Client: The target is a YdhG-like domain-containing protein from Agromyces. The site is a surface of strands and loops with a helical edge, mixing aromatic and charged side chains.

Target sequence: MNAKPTTVDEYLATFDGEAAERLAAVRATIREVLPYGEEKLRYDIPAISIRGRYWLHFAGWKQHIGLYPVPHTEGELEERIAPWRAAKDTVNLPYSKPLPLDLVRDIARLALELHGGDA

Starting antibody Fv: VH: EVQLVESGGGLVQPGGSLRLSCAASGFTFGLYHMNWVRQAPGKGLEWVGEIKAEMFLETTHYAESVKGRFTISRDDSKNSLYLQMNSLKTEDTAVYYCARADSPIAEMYESSYYLDPWGQGTTVTVSS VL: DIVMTQTPLSLSVTPGQPASISCKSSQSLSAINGKYFLNWVLQKPGQSPQRLIYEASNRDSGVPDRFSGSGSGTDFTLKISRVEAEDVGVYYCMQDKKTYTFGQGTKLEIK

The predicted pose of the binder on its target:
Amino acid sequence: MNAKPTTVDEYLATFDGEAAERLAAVRATIREVLPYGEEKLRYDIPAISIRGRYWLHFAGWKQHIGLYPVPHTEGELEERIAPWRAAKDTVNLPYSKPLPLDLVRDIARLALELHGGDA
Amino acid sequence: EVQLVESGGGLVQPGGSLRLSCAASGFTFGLYHMNWVRQAPGKGLEWVGEIKAEMFLETTHYAESVKGRFTISRDDSKNSLYLQMNSLKTEDTAVYYCARADSPIAEMYESSYYLDPWGQGTTVTVSS
Amino acid sequence: DIVMTQTPLSLSVTPGQPASISCKSSQSLSAINGKYFLNWVLQKPGQSPQRLIYEASNRDSGVPDRFSGSGSGTDFTLKISRVEAEDVGVYYCMQDKKTYTFGQGTKLEIK
Repeated sequence: MNAKPTTVDEYLATFDGEAAERLAAVRATIREVLPYGEEKLRYDIPAISIRGRYWLHFAGWKQHIGLYPVPHTEGELEERIAPWRAAKDTVNLPYSKPLPLDLVRDIARLALELHGGDA
Repeated sequence: EVQLVESGGGLVQPGGSLRLSCAASGFTFGLYHMNWVRQAPGKGLEWVGEIKAEMFLETTHYAESVKGRFTISRDDSKNSLYLQMNSLKTEDTAVYYCARADSPIAEMYESSYYLDPWGQGTTVTVSS
Repeated sequence: DIVMTQTPLSLSVTPGQPASISCKSSQSLSAINGKYFLNWVLQKPGQSPQRLIYEASNRDSGVPDRFSGSGSGTDFTLKISRVEAEDVGVYYCMQDKKTYTFGQGTKLEIK
């Protein structure tokens, strides 16, 4: 019986092929924006913190990678996010489309901008 | 099996307070946004408010008719949702339902189900 | 707030005949991804509400195929191709684009 992963590295190791490559790229891109954020599993999926108060989660699924939460915003960034929204507060990155790493980066920057101030 | 069970309803005078509870089971409660919806006698459904999942810092939103008087909270360690009702008015008389809403990470199965399931309801009567 | 308007408010149908319920919203319920923020909910007599249709046209698990949803933008329709006795209750449309609001409800009765 395989044990459930307990670290982000263990989680990613359960994937292969294109999903594994894309998950690694998404993780790396978020870590570029959040180089000092704590990284752990939350709700059994990878998450990276902003000042211990806010967590940006990402997960691999059968047909896509999900990002959670991606709060509604406005302006040009929301126009870029909207085609990728699966629900009001989520983004799906289907394996059937090119992986938009610049969008992932800007989503992580939005989270940092909104939640990165000292408490 | 997914279940939501409301409790705490009763008779209260105008101006009084009452606290409703909703006990959840059969799913990972902390992953889901939760809602209160009410139904006055012989009337239709009226949304009361929401509390978002922990990932969204449990932020709340309320219908204008209850804003400032009602407070929604949750305790994910107890799988419980709460509605604190203050300054009650006769027009708050209704059956109060809790309902599970969207989850950021439950989209594998039922992430497309909004306000599903609903509890059985608990009756609040505000009468002098 | 997004106002949801249902017609008719009451509907009396002979078993085996079709039924149709209209729902109009005060604002577009279209998402950029081509989906709709429109749901149909049924409350059977003495029961709590239960969802029938999500995203305007997708039947919830266990909902018979005689139920169908359609529409776009601000105009949506729920159809029951052949009404059965078990279909009695009050039908609500509900938007979930901005919080939640319900239509007034349509009471379906059997003649």

Consultant: All structures and outcomes here are model predictions, not laboratory measurements. H: and L: mark the binder's heavy and light chains, and target residues have no prefix. Numbering runs sequentially along each chain, following no antibody scheme. Each trial is compared with the working design, the best so far.

Client: What does H:L57->F do in CDR-H2?

Consultant: It is expected to reduce affinity. Leucine rests against Y54, and phenylalanine keeps that contact while reaching H115. The contacts don't explain the setback, and leucine stays.

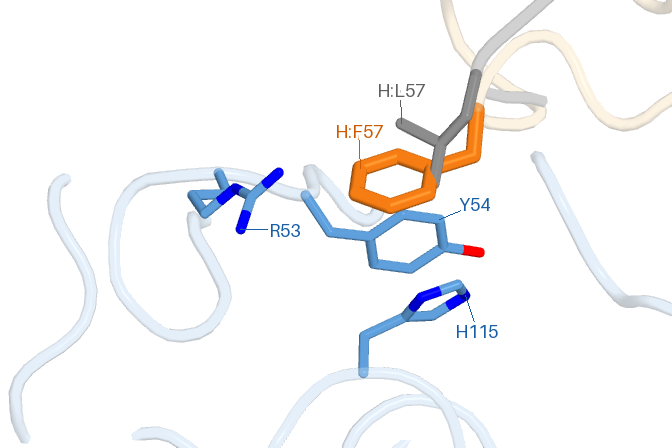
H:L57->F near target R53, Y54 and H115, with the old side chain gray, the new one orange and target residues blue. The close-ups each come from a single predicted structure, whose polar contacts are dashed; the text follows the consensus of the predictions, so the two can differ.

Client: And its neighbor, H:F56->I?

Consultant: That is computed to be strongly unfavorable. The phenyl ring lies against P69 and D89, whereas the isoleucine variant cannot be placed reliably on the target. A branched side chain may be a poor substitute for a flat ring here, though its contacts are unknown. The swap is dropped.

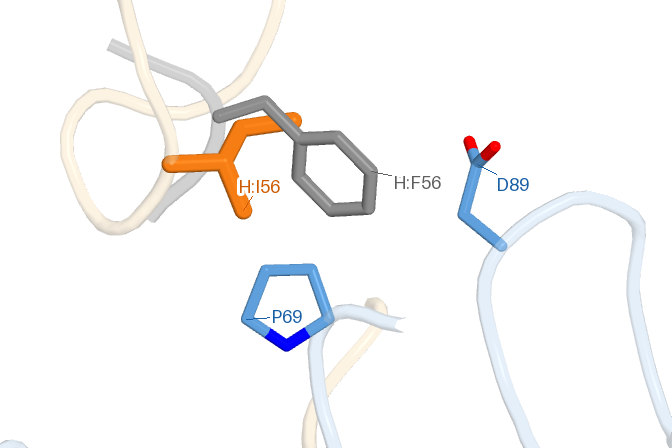
H:F56->I beside target P69 and D89, with the variant laid onto the earlier pose.

Client: What about H:L31->M in CDR-H1, with H:D102->E and H:E107->Y in CDR-H3?

Consultant: Predicted affinity is essentially unchanged. Methionine meets Y43 as leucine does, neither acid at H:102 holds a lasting contact, and H:107 goes from grazing H64 to grazing W61. A backbone hydrogen bond between L:D96 and K88 disappears. None of these swaps is kept.

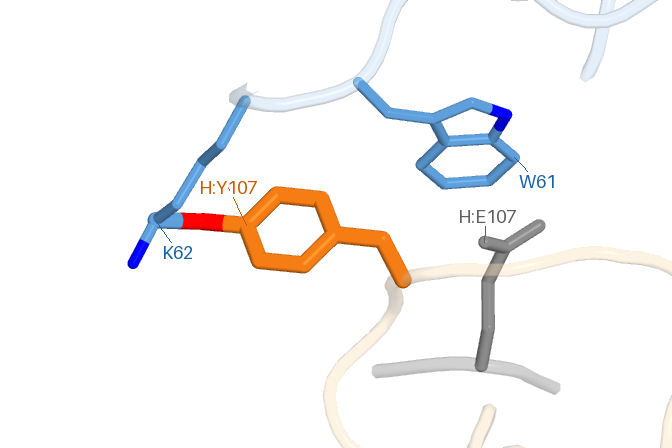
H:E107->Y near target W61 and K62, with the old binder laid onto the new pose.

Client: How does H:M55->S fare in CDR-H2?

Consultant: It is expected to reduce affinity sharply. Methionine nestles among Y43, H57 and Y68, rings that suit its flexible, sulfur-bearing chain. With serine, no trustworthy binding arrangement emerges. It is probably too short and polar to fill that space, so methionine remains.

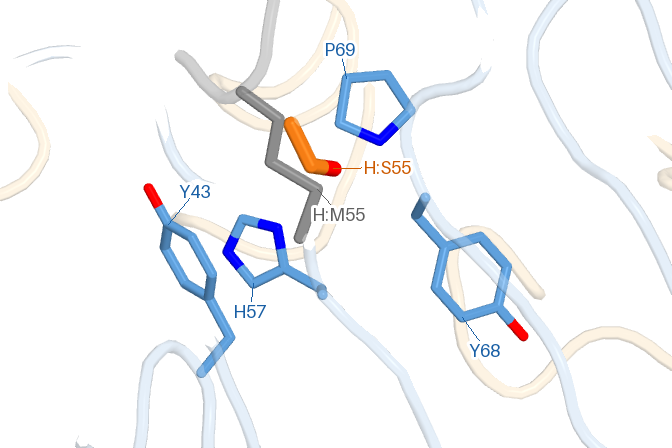
H:M55->S among target Y43, H57, Y68 and P69.

Client: What happens with H:M108->P in CDR-H3?

Consultant: This swap is computed to be favorable and enters the working design. Methionine leans on W61, while proline has no persistent target contact. Elsewhere, H:Y109 gains contact with Q63, and the backbone hydrogen bond between L:D96 and K88 is lost. Proline restricts the backbone, so the benefit may come from loop shape.

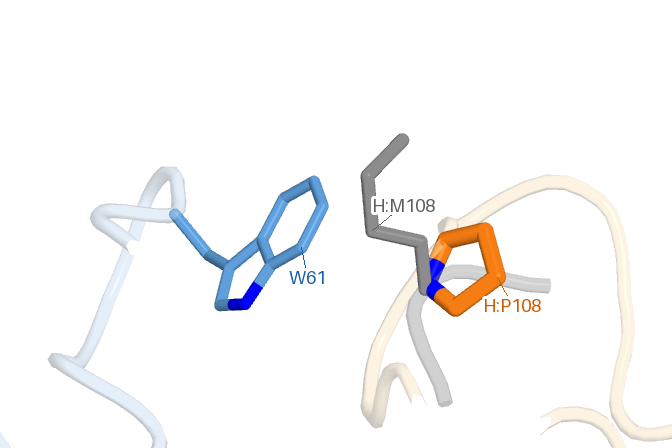
H:M108->P beside target W61.

Client: And H:L57->F on this background?

Consultant: Again it is computed to be unfavorable. The ring adds P69 and H115 to leucine's Y54 contact, H:K52 presses against D89, and L:T99 gains a backbone hydrogen bond with K88. These gains leave the result unexplained, and the swap is not adopted.

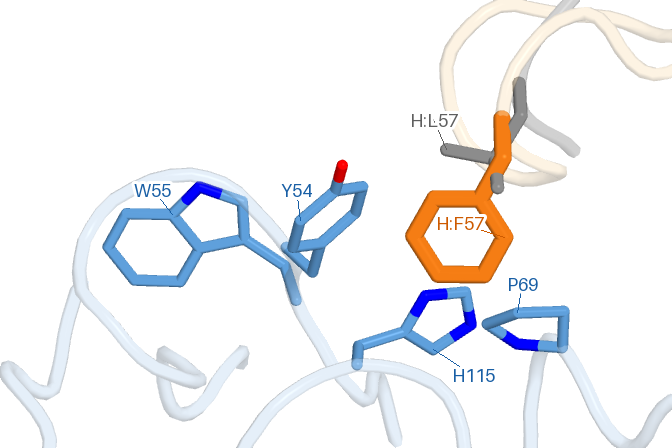
H:L57->F with target Y54, W55, P69 and H115.

Client: What does H:K52->Y do in CDR-H2?

Consultant: It is expected to enhance affinity greatly, and it is carried forward. Lysine's salt bridge with D89 gives way to tyrosine lying against both K88 and D89. H:H33 and H:F56 also gain contact with K88, and H:L57 with P69, while H:F56 leaves T90 and L:I32 leaves P83. A plausible reading is that the ring offers a broad packing surface and removes a positive charge near K88, outweighing the lost bridge.

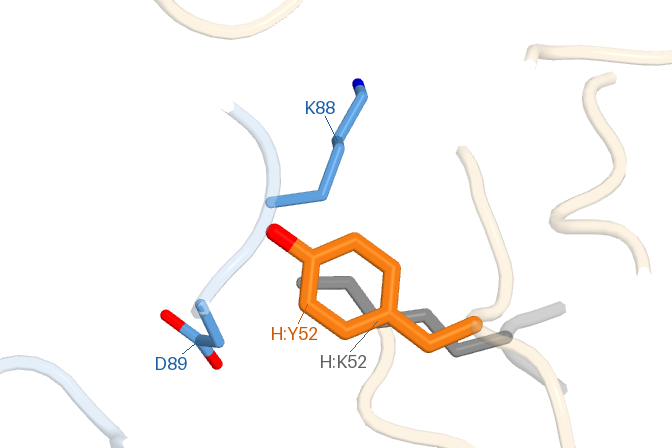
H:K52->Y beside target K88 and D89.

Client: How about H:I105->W in CDR-H3?

Consultant: The swap is expected to reduce affinity. Isoleucine sits against I45, W61 and Y68, a largely hydrophobic patch. Tryptophan keeps these and adds Y43, but H:L57 loses P69. Its bulk may disturb the surrounding fit, and isoleucine stays.

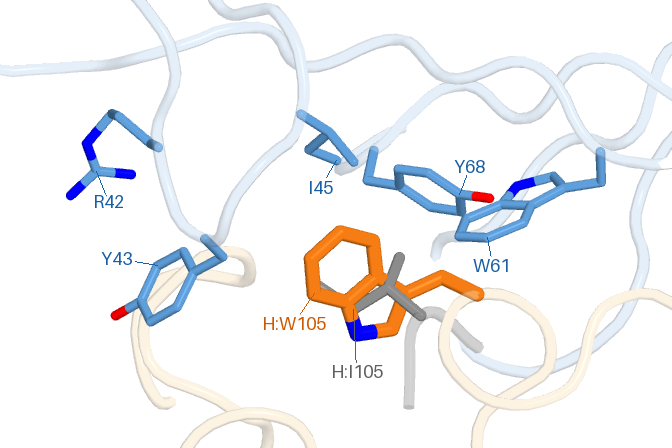
H:I105->W among target R42, Y43, I45, W61 and Y68.

Client: What comes of H:G30->M in CDR-H1, together with H:Y52->N and H:F56->N?

Consultant: The set is computed to be highly unfavorable and is discarded. Methionine turns a glancing contact with Y43 into packing, but H:N52 loses tyrosine's hold on K88 and D89. H:N56 only skims P69 and D89, where phenylalanine covers those plus Y68 and K88. The binder shifts, gaining hydrogen bonds to D89 and T90 while H:H33 and L:Y100 let go of K88. Losing the rings is the likely cause, though no swap is isolated.

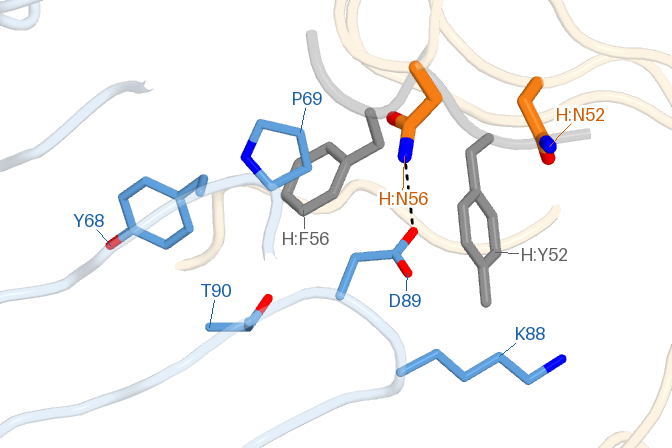
H:F56->N and H:Y52->N near target Y68, P69, K88, D89 and T90.

Client: And H:I105->Y?

Consultant: That is computed to be unfavorable. Of isoleucine's partners I45, W61 and Y68, tyrosine retains only W61. H:M55 picks up I45, but H:P104 loses Y68, and L:Y100 its hydrogen bond to K88. As with tryptophan, a large ring seems to fit less well than the compact isoleucine, which is retained.

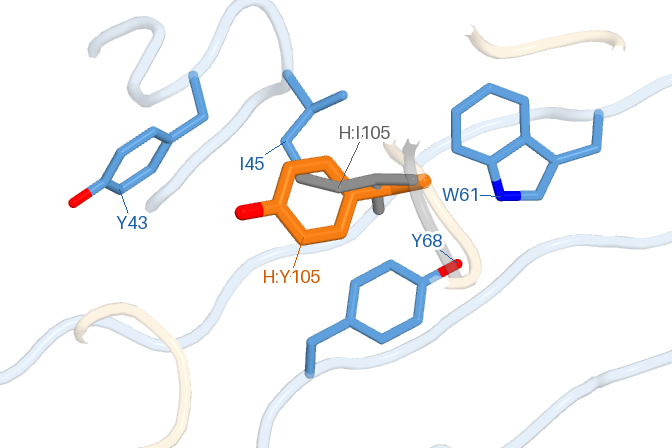
H:I105->Y among target Y43, I45, W61 and Y68.

Client: What about H:Y109->V, further along CDR-H3?

Consultant: It is computed to be roughly neutral. Tyrosine's contact with H64 goes, valine finds no steady partner, and L:I32 gains P83. The H64 contact appears dispensable, but the working design stays as it is.

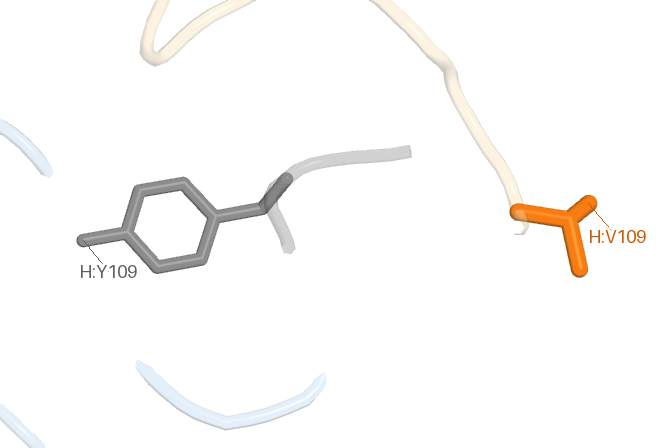
H:Y109->V with the old binder laid onto the new pose and no target residue near enough to draw.

Client: What if H:L57->F comes with L:I32->V in CDR-L1 and L:K97->Q in CDR-L3?

Consultant: Together they are expected to enhance affinity, and all three join the working design. H:F57 adds the aromatic Y54 and W55 to leucine's P69 contact. Where L:I32 merely brushes P83, W84 and R85, valine settles against W84, R85, A86 and P94, with a backbone-to-backbone hydrogen bond to R85. L:Q97 makes a backbone hydrogen bond with H72, where lysine has no stable partner.

H:M55 also gains I45, while K88 trades its H:F56 contact and L:Y100 hydrogen bond for a backbone hydrogen bond with L:T99. The smaller valine may let its loop approach more closely. H:L57->F alone is computed to be unfavorable on earlier backgrounds, which hints at a light-chain contribution, but no single swap can be credited.

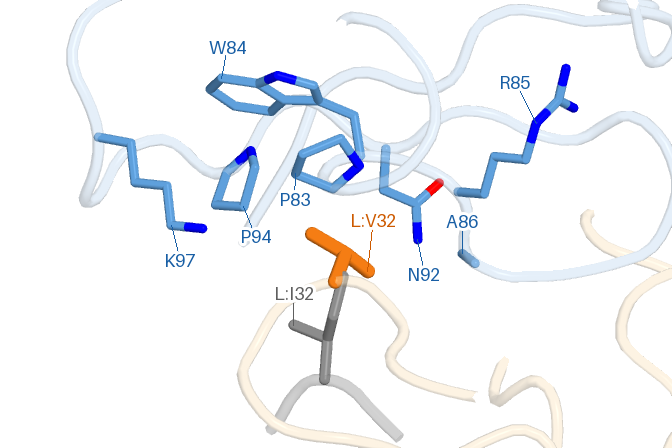
L:I32->V with target P83, W84, R85, A86, N92, P94 and K97.

Client: How does H:P104->G fare in CDR-H3?

Consultant: It is expected to reduce affinity substantially. Proline rests on Y68, whereas glycine hardly reaches Y68 or T90. The binder moves, separating H:Y52 from D89, H:M55 from I45 and H:F57 from W55, while CDR-H2 picks up T90 and H115. Proline probably supplies both packing and loop stiffness, and it stays.

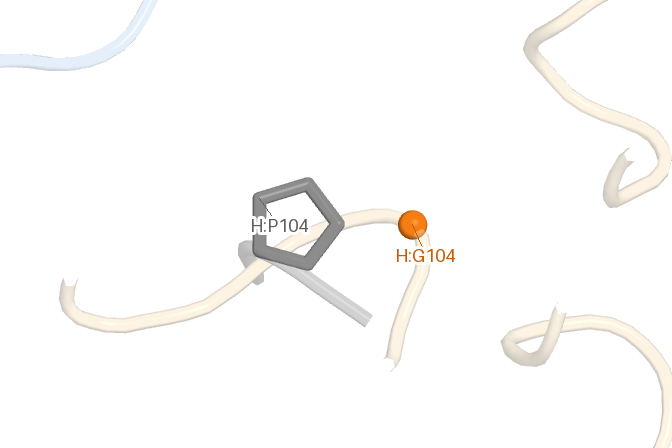
H:P104->G with the old binder laid onto the new pose and no target residue near enough to draw.

Client: And H:I105->W with L:N33->W in CDR-L1 and L:K98->S in CDR-L3?

Consultant: This trial is computed to be strongly unfavorable. H:105 keeps Y43 but exchanges W61 for I45 and Y68. L:W33 lies against A86, N92 and P94, where asparagine only grazes P94 and target K97, yet neighboring L:V32 loses P94 and its backbone bond to R85. Serine gives up lysine's contact with H72, and H:M55 loses I45. Crowding by the tryptophans is plausible, but the effects can't be separated. Nothing is kept.

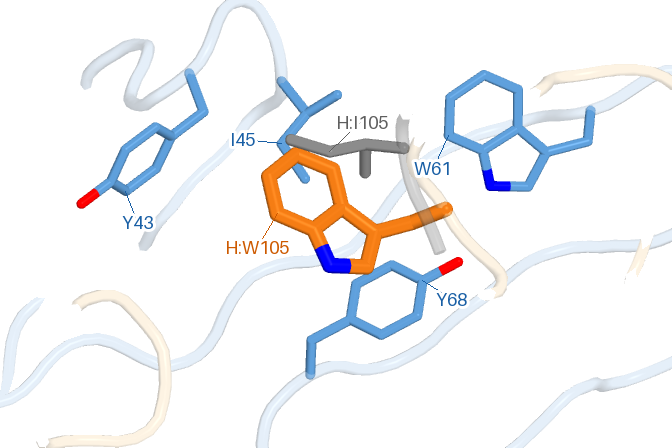
H:I105->W beside target Y43, I45, W61 and Y68.

Client: What does H:E50->Q do in CDR-H2?

Consultant: Expect it to reduce affinity greatly. Glutamate forms a salt bridge with K88, which the similarly sized but neutral glutamine scarcely touches. The binder repositions, gaining T90 and H115 contacts as H:M55 loses I45 and Y68 and H:F57 loses W55. The charge pair seems to anchor the wider interface, so glutamate remains.

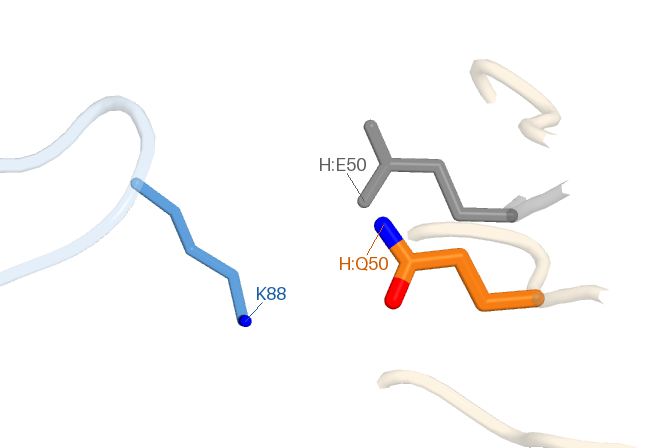
H:E50->Q beside target K88.

Client: What about H:F56->M?

Consultant: It is computed to be very unfavorable. Methionine keeps the ring's partners Y68, P69 and D89 and adds T90. However, the pose changes: despite new contacts with Q63, H64 and H115, H:Y52 loses D89, H:M55 loses I45 and H:F57 loses W55. Alongside the isoleucine and asparagine variants, this suggests that the flat, rigid ring helps seat the loop. Phenylalanine stays.

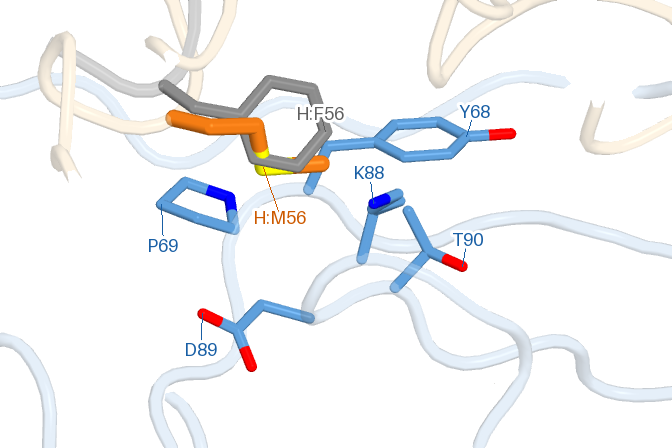
H:F56->M among target Y68, P69, K88, D89 and T90.

Client: And H:P104->G with H:S111->T, both in CDR-H3, plus L:Q97->K?

Consultant: The combination is expected to reduce affinity and is set aside. Glycine replaces proline's packing against Y68 with faint contacts to Y68, A87 and T90. Threonine just brushes A86, where serine has no regular partner, and lysine forfeits the backbone bond with H72. In the shifted pose, H:S103 gains a backbone hydrogen bond with T90, but H:I105 loses Y43, and L:V32 loses W84 and its R85 bond. The penalty is milder than for H:P104->G alone, for reasons the contacts don't settle.

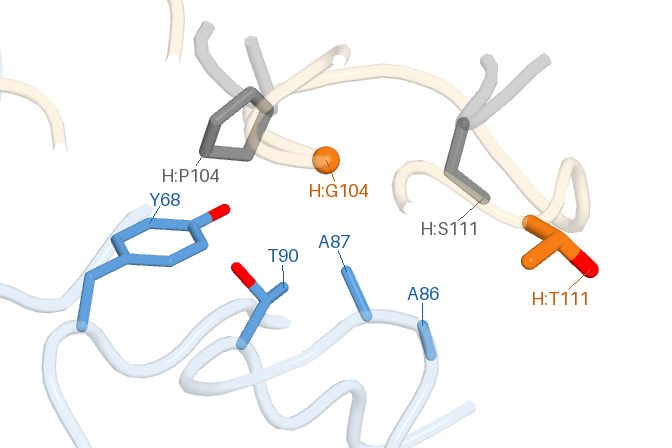
H:P104->G and H:S111->T near target Y68, A86, A87 and T90.

Client: Which design comes out best overall?

Consultant: It is the working design carrying H:K52->Y, H:L57->F, H:M108->P, L:I32->V and L:K97->Q. It is computed to be far more favorable than the start, and its interface is predicted with confidence.

Final sequence: VH: EVQLVESGGGLVQPGGSLRLSCAASGFTFGLYHMNWVRQAPGKGLEWVGEIYAEMFFETTHYAESVKGRFTISRDDSKNSLYLQMNSLKTEDTAVYYCARADSPIAEPYESSYYLDPWGQGTTVTVSS VL: DIVMTQTPLSLSVTPGQPASISCKSSQSLSAVNGKYFLNWVLQKPGQSPQRLIYEASNRDSGVPDRFSGSGSGTDFTLKISRVEAEDVGVYYCMQDQKTYTFGQGTKLEIK

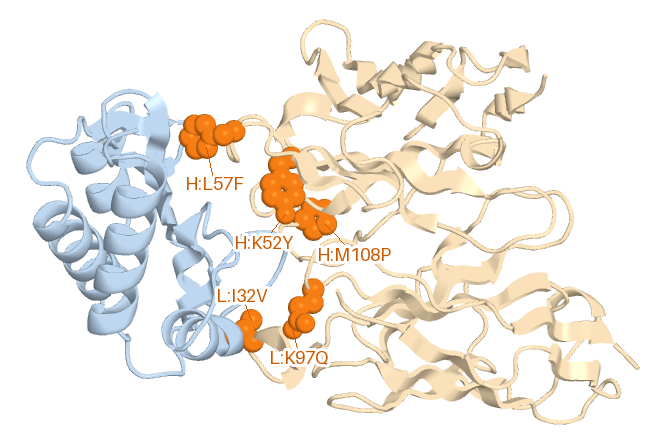
The whole final complex, with the target pale blue, the binder pale orange and side chains that differ from the start as orange spheres.

Client: So what does this target want from a binder?

Consultant: The predictions favor close hydrophobic packing across its aromatic face. That means methionine at H:55 against Y43, I45, H57 and Y68, a phenyl ring at H:56 over Y68, P69 and D89, proline at H:104 on Y68, and compact isoleucine at H:105 against Y43 and W61. Proline is also favored at H:108, perhaps for loop shape.

Around K88 and D89, they favor a negative charge at H:50 and tyrosine over lysine at H:52, with H:H33 and L:Y100 flanking K88. H:E54 pairs with R42 and hydrogen-bonds to Y43, though no trial tests it. Small L:V32 against W84, R85 and A86, neutral L:Q97 by H72 and aromatic H:F57 against Y54 and W55 are supported as a set.

They disfavor shrinking H:55 to serine, replacing the H:56 ring, neutralizing H:50, putting glycine at H:104 or placing large aromatics at H:105. Extra contacts are a poor guide when they come at the expense of this central fit.